Q: A histidine lies on a strand of the target, a DUF192 domain-containing protein from Eubacteriales, and a nanobody is modelled against it.

The target sequence is MKELKVVNKRNSMFIGNVRIANKFTTRLKGLLGSSPLSSFQGLLIKPCKQVHTIGMRYSISIWYVDQKLRIVRIIDDLEPFKISPYVGDSHLIIEFPSKWAEITGSQEGDLLDVYI

The starting nanobody is EVQLVESGGGLVQPGGSLRLSCAASGRTSSINVMAWFRQAPGQEREFVAGIQWSNGRTLYADSVRGRFTNSRDNSKNTLYLQMNSLRAEDTAVYYCAAIPAVYGAYSASGDDFDYWGQGTLVTVSS

Modelled complex:
């Protein structure tokens, strides 16, 4: 499974190691023993403009990110069994632990640097 | 390993009702969430309603809340969508989908769901 290192360019904060969600069902099973995402873990869904949280047991932070890797919207505490807003500019969504934007000092408008 | 078969689509007048069924077969004990999606011509596929299989807890898109009801029959491994007060904008192919486990949020277009049915057409027209 491919992981990306993500850093907030404005404040130099290491955001986390982010795995790309894909259509391989058995790879997702390997993760699903599963507790909530730990600190500095993220899950990237691409392309994506909207998500739902059916079946989840805990809240998450979701960051909508455009094609230039700018954060265009944050919902820092999306509860289980919700549908997030549709955001037309979004190219991808990264899921992080609840309140991760607050914890990392990240905000809408920030640019992300992404490394392998 | 899981097969899903939808039924119950058809032509109906505005204000009418239809009931869709989705029968699951195969390794159905592994299913965690089942959901309905729909796609109108030229539009992106969109989430309609979902249900966590173990407890029956449901979520509805805003566009259908109050008009559509999701329910399940555990003994038949069948998901139902009761659609009332149908409108022209409900015209679409309706798909049943399932996932075996939940560990995060999923795309509202459903691209990341594991199992899909063939779809059943609902046409709402005068």

How do they meet?

A: With each chain numbered sequentially, that histidine is the target's H52. The nanobody's F47, Y106 and F113 surround it, while CDR3 residues Y106 and A108 pair backbone to backbone with target H52 and Q50. The binder's V33, F47, Q52, R57 and L59 cover a target patch that includes I54, F81 and I83. All structures and changes in binding here are computed, not measured.

Q: What does A105V do in the binder's CDR3?

A: Predicted binding is reduced. A105 rests on target V51 and makes a backbone hydrogen bond to target E95, whereas the valine mutant has no reliable pose. Branching so close to the backbone may fit poorly here. A105 stays.

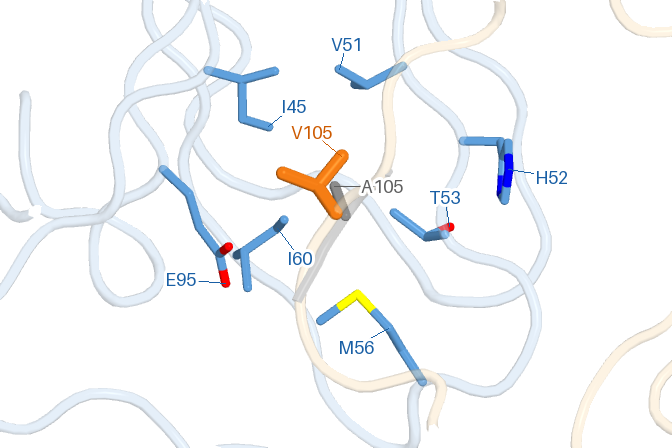
A105V beside target V51 and E95, with the old side chain gray, the new one orange and target residues blue. Here and below, any dashes link polar atoms that lie close in one sampled model; some don't hold up in repeat predictions, and the text doesn't count them.

Q: What about S107K, also in CDR3?

A: It is predicted to bind far more tightly. Serine hardly reaches the target, but lysine lies against target I45 and hydrogen bonds to the backbone of P47, so its length and polar tip probably both help. Binder residues 99, 100 and 102 also settle on target R27, with V102 leaving target G55 and M56. This mutant becomes the parent sequence.

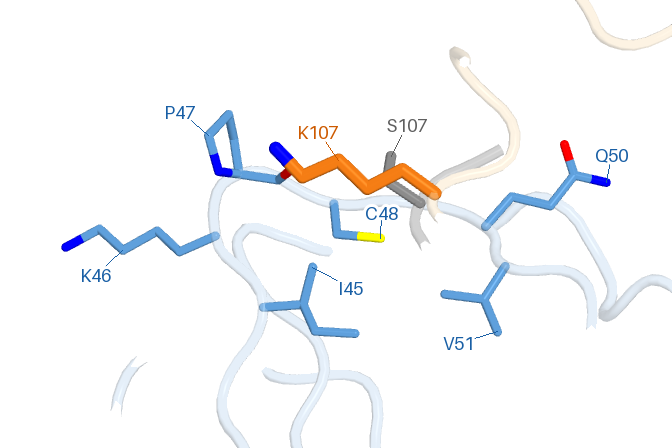
S107K with target I45, P47 and C48.

Q: And Y106R, at the histidine?

A: It scores far below the parent sequence. Arginine keeps the backbone pairing and packing with target H52 and adds a hydrogen bond to T26, but brings positive charge near R27. Binder R57 likewise nears target K82, and binder F47 loses H52. Repulsion may contribute in this setting. The substitution is dropped.

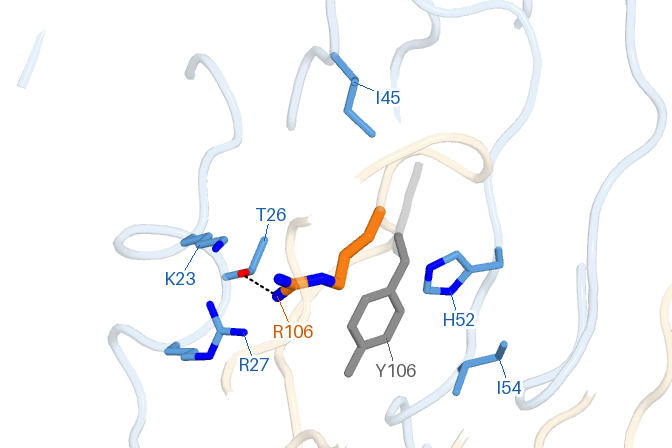
Y106R with target T26, R27 and H52.

Q: How does R57V+I99E+A101H fare?

A: Predicted binding is greatly reduced. In the parent sequence, CDR2's R57 leans on target F81, and CDR3's I99 and A101 on target R27 and G30. The mutant has no dependable pose, so no single substitution can be blamed, and none is kept.

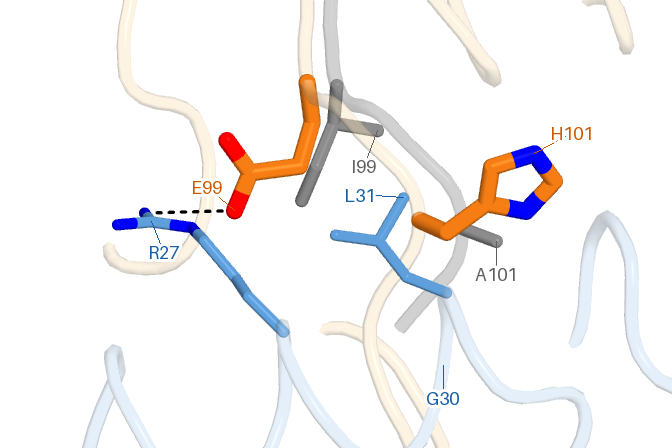
A101H and I99E with target R27, G30 and L31.

Q: What happens with Y103T+G104L+Y106N in CDR3?

A: The mutant is predicted to bind much more weakly and cannot be placed with confidence. Y103 had extensive contact with target T26, K29, S34 and L37, Y106 covered H52, and G104 only grazed the target. Losing both rings or the glycine's flexibility could be responsible. The parent sequence stands.

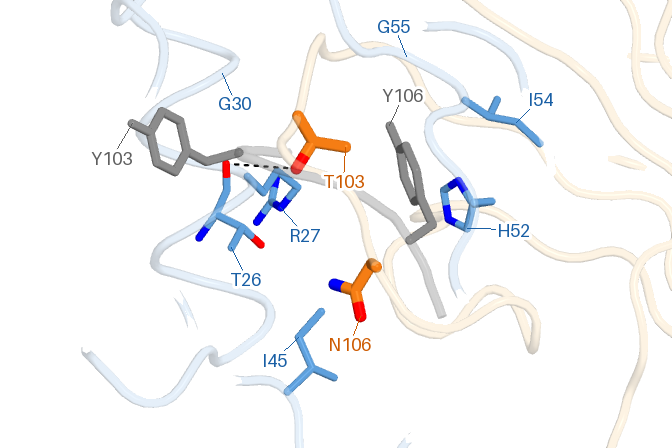
Y103T and Y106N with target T26, G30 and H52.

Q: And G50T+Y103V+Y106T?

A: This scores far below the parent sequence, with no trustworthy pose, and is set aside. The same tyrosines give way to short side chains, while CDR2's G50, which just brushes target I54, gains bulk. Their effects cannot be separated.

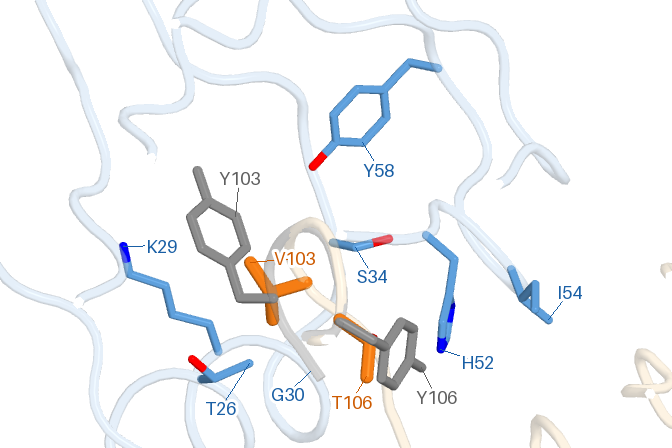
Y103V and Y106T with target T26, K29 and H52.

Q: What does A101E+Y106R+F113Y do in CDR3?

A: Predicted binding is improved. F113 had only slight contact with target H52, whereas Y113 packs against it and hydrogen bonds to it. R106 preserves the backbone pairing, and E101 has less contact with target G30 than alanine did. The loop leaves target R27, and binder V102 returns to target G55 and M56. Since Y106R alone scored far lower, its effect seems to depend on its partners, perhaps the added hydroxyl or the offsetting negative charge. All three enter the parent sequence.

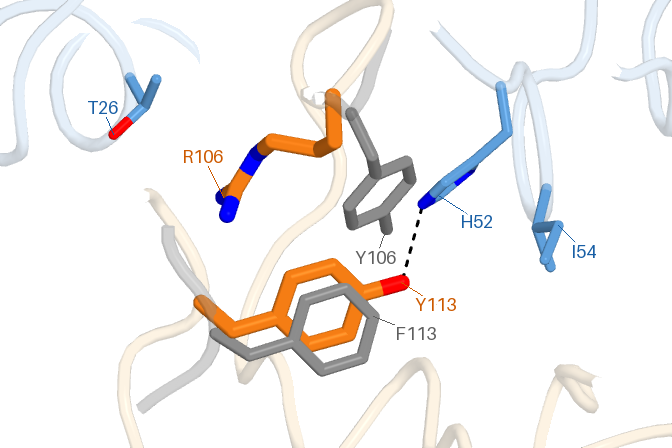
Y106R and F113Y with target T26, H52 and I54.

Q: What about G50M by itself in CDR2?

A: It is predicted to bind far more weakly, and no convincing pose emerges. Glycine sits at the edge of contact with target I54, possibly with no room for a side chain. G50 is retained.

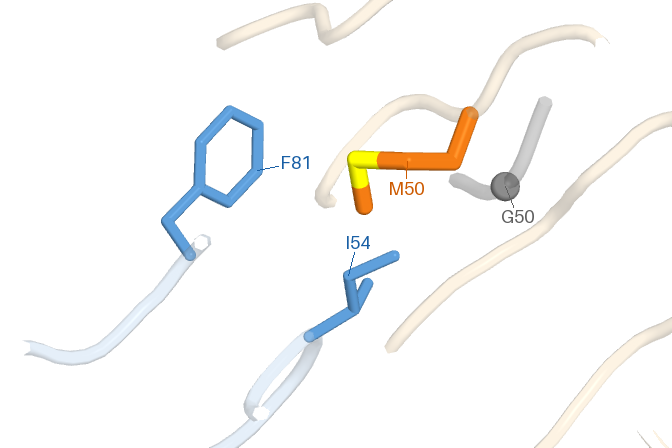
G50M with target I54 and F81.

Q: How does Y103D+A105F+A108V compare?

A: It scores well below the parent sequence and is not kept. F105 reaches target I45, V51, I60, I93 and E95, and V108 preserves the pairing with target Q50. However, D103 touches target S34 in place of the tyrosine's T26 and G30, and binder F47 and V102 lose contacts. The added hydrophobic bulk apparently does not make up for changes elsewhere.

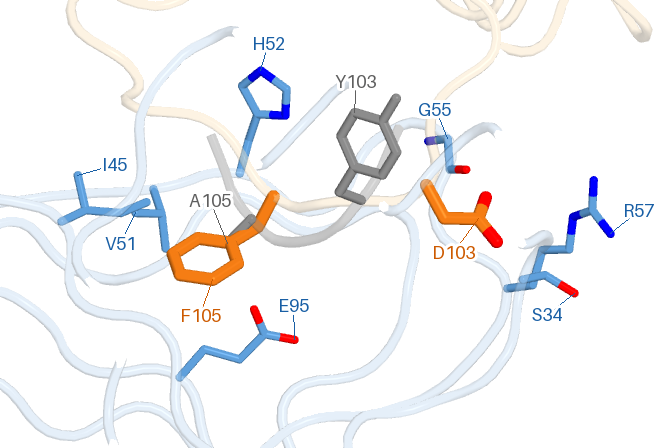
A105F and Y103D with target S34, I45, V51 and E95.

Q: And Y103L+K107R+D114N, all in CDR3?

A: Predicted binding is reduced. L103 keeps target T26 and trades G30 for R27 and L28. R107 retains lysine's contacts and adds a hydrogen bond to the target's K46 backbone, while position 114 remains peripheral. These contacts do not explain the decline. The parent sequence stays.

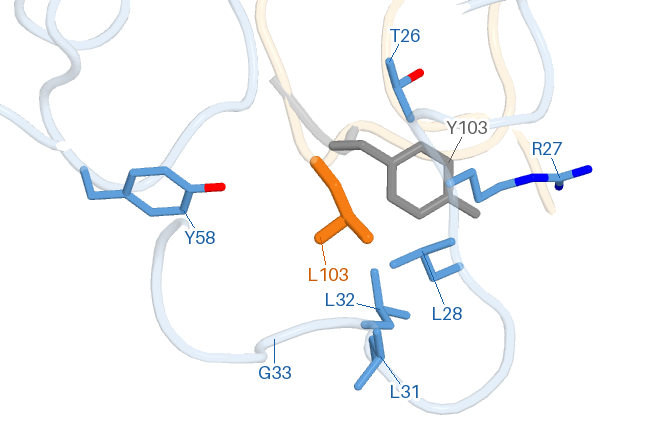
Y103L with target T26, R27 and L28.

Q: What comes of I99Y+P100N+A105P in the same loop?

A: This mutant is predicted to bind more tightly and becomes the parent sequence. I99 had no stable contact, but Y99 lies against target H52 and hydrogen bonds to the I54 backbone. P105 gives up alanine's backbone hydrogen bond, having no amide hydrogen, yet nestles among target V51, M56, I60 and E95. Position 100 stays clear of the target. Binder E44 gains a hydrogen bond to target Y86 and Y103 reaches target L43, while Y113 loses its packing on H52. Both new rings plausibly help, though neither is tested alone.

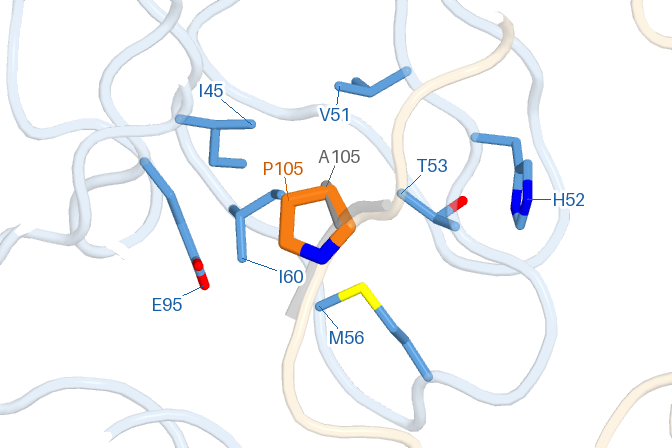
A105P with target V51, M56, I60 and E95.

Q: What does G50R do in CDR2?

A: Predicted binding is sharply reduced, and the pose becomes uncertain. Like methionine, arginine puts a long side chain where glycine scarcely meets target I54, suggesting a lack of space regardless of charge. Glycine remains.

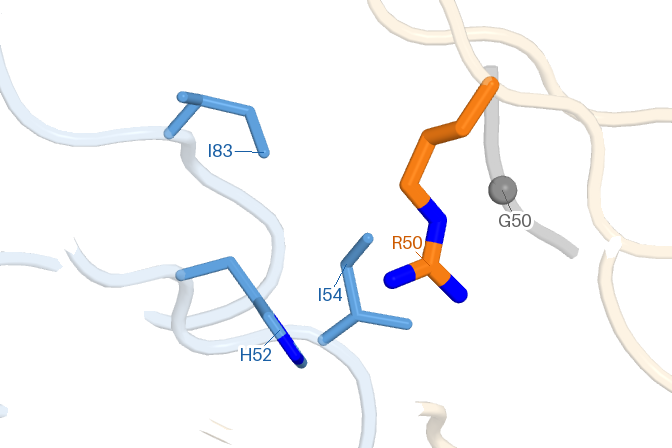
G50R with target H52, I54 and I83.

Q: How about Y103L+P105S+R106H?

A: It scores far below the parent sequence. L103 loses tyrosine's contact with target L43 and its backbone hydrogen bond to K29. S105 hydrogen bonds to target E95 but gives up M56 and I60, while H106 keeps the pairing with target H52. Binder E44, E101 and K107 each lose an interaction too. The new polar bonds seem a poor trade for the lost packing, and nothing carries forward.

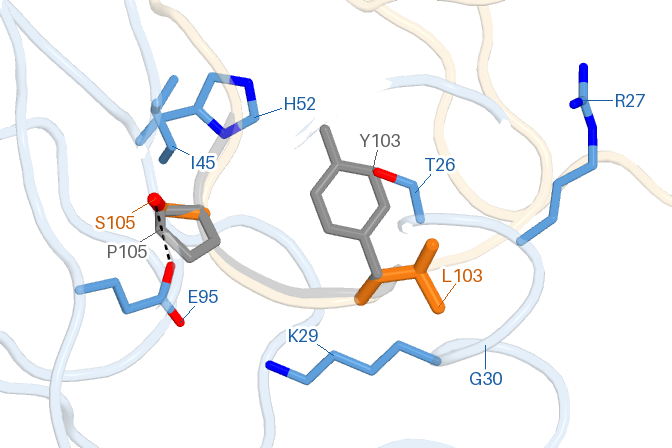
P105S and Y103L with target T26, K29 and E95.

Q: And G50P+A108D+Y113L?

A: The prediction is for much weaker binding, with no reliable pose. The mutant replaces the glycine near target I54, puts a charge where A108 fits against target Q50, and removes the hydroxyl that bonds to target H52. Any of these could matter, and all are discarded.

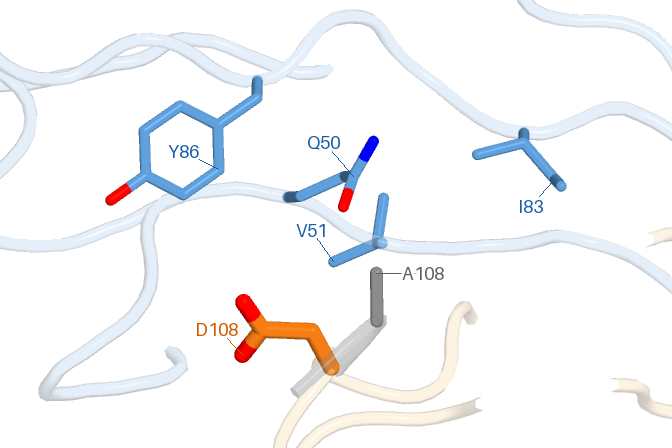
A108D with target Q50, V51 and I83.

Q: What happens with R57N+P105G+R106Y?

A: Predicted binding is greatly reduced. N57 still touches target F81, and Y106 still pairs with target H52. G105 makes a backbone hydrogen bond to target E95 but has none of proline's packing, and binder E101, Y103 and K107 lose interactions. A looser loop is a possible cause. The parent sequence is unchanged.

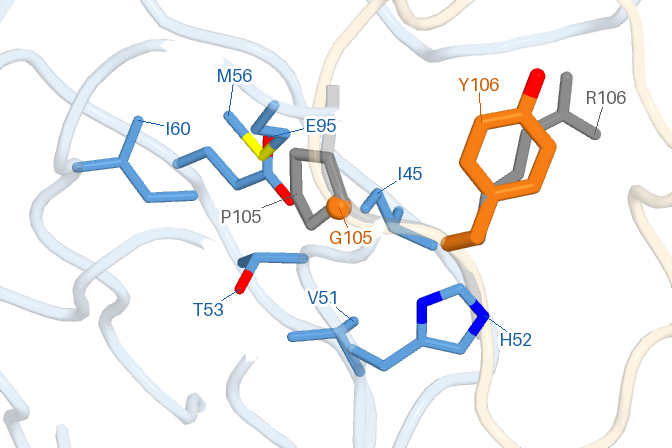
P105G and R106Y with target V51, H52, M56 and E95.

Q: What about V102Y+P105F+K107L in CDR3?

A: It scores far below the parent sequence, and the pose moves. Y102 contacts the target's R57 in place of G55 and M56. F105 gains target I45 and I62 but loses M56. L107 still lies on target I45 and C48, yet cannot make lysine's hydrogen bonds to the K46 and P47 backbone. Binder E44, E101 and Y103 also lose contacts. Lost anchoring and added bulk may both contribute, and the mutant is dropped.

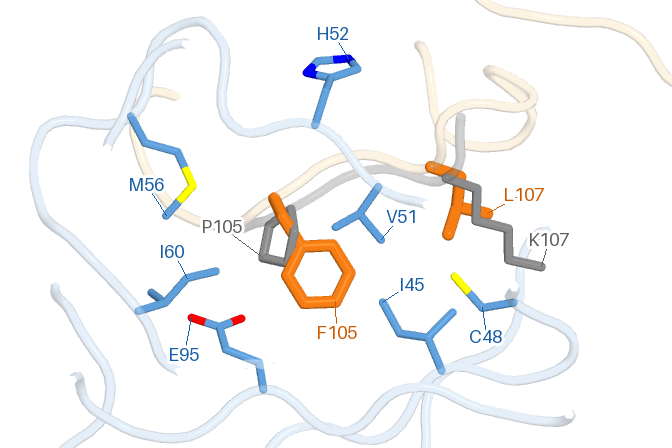
P105F and K107L with target I45, C48, V51 and M56.

Q: Which design comes out best overall?

A: The one carrying I99Y+P100N+A101E+A105P+Y106R+S107K+F113Y. It is predicted to bind far more tightly than the starting nanobody, with a confidently modelled interface.

Its sequence is EVQLVESGGGLVQPGGSLRLSCAASGRTSSINVMAWFRQAPGQEREFVAGIQWSNGRTLYADSVRGRFTNSRDNSKNTLYLQMNSLRAEDTAVYYCAAYNEVYGPRKASGDDYDYWGQGTLVTVSS

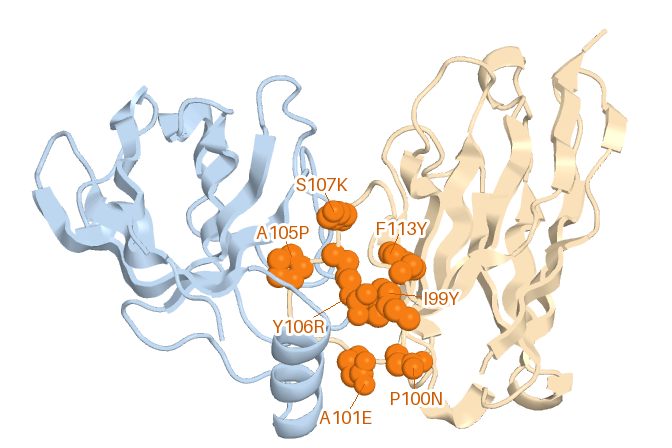
The final complex, with the target pale blue, the binder pale orange and side chains that differ from the start as orange spheres.

Q: What does this target want from a binder?

A: The predictions favor a CDR3 whose backbone at 106 and 108 pairs with target H52 and Q50, with tyrosines at 99 and 113 hydrogen bonding to the target's I54 backbone and H52. The clearest single gain is lysine at 107, long enough to cross target I45 and polar enough to bond to the backbone beyond. Compact proline at 105 suits the hydrophobic patch of target V51, M56 and I60, and binder V33, F47 and L59 supply nonpolar cover around target I54 and I83. Tyrosine is favored at 103, near target T26 and K29, although its replacements all come with other substitutions.

They disfavor replacing the binder's G50, putting valine at 105, and introducing arginine at 106 without accompanying changes. Larger hydrophobic side chains or extra hydrogen bonds do not ensure better predicted binding when the rest of the loop loses its contacts.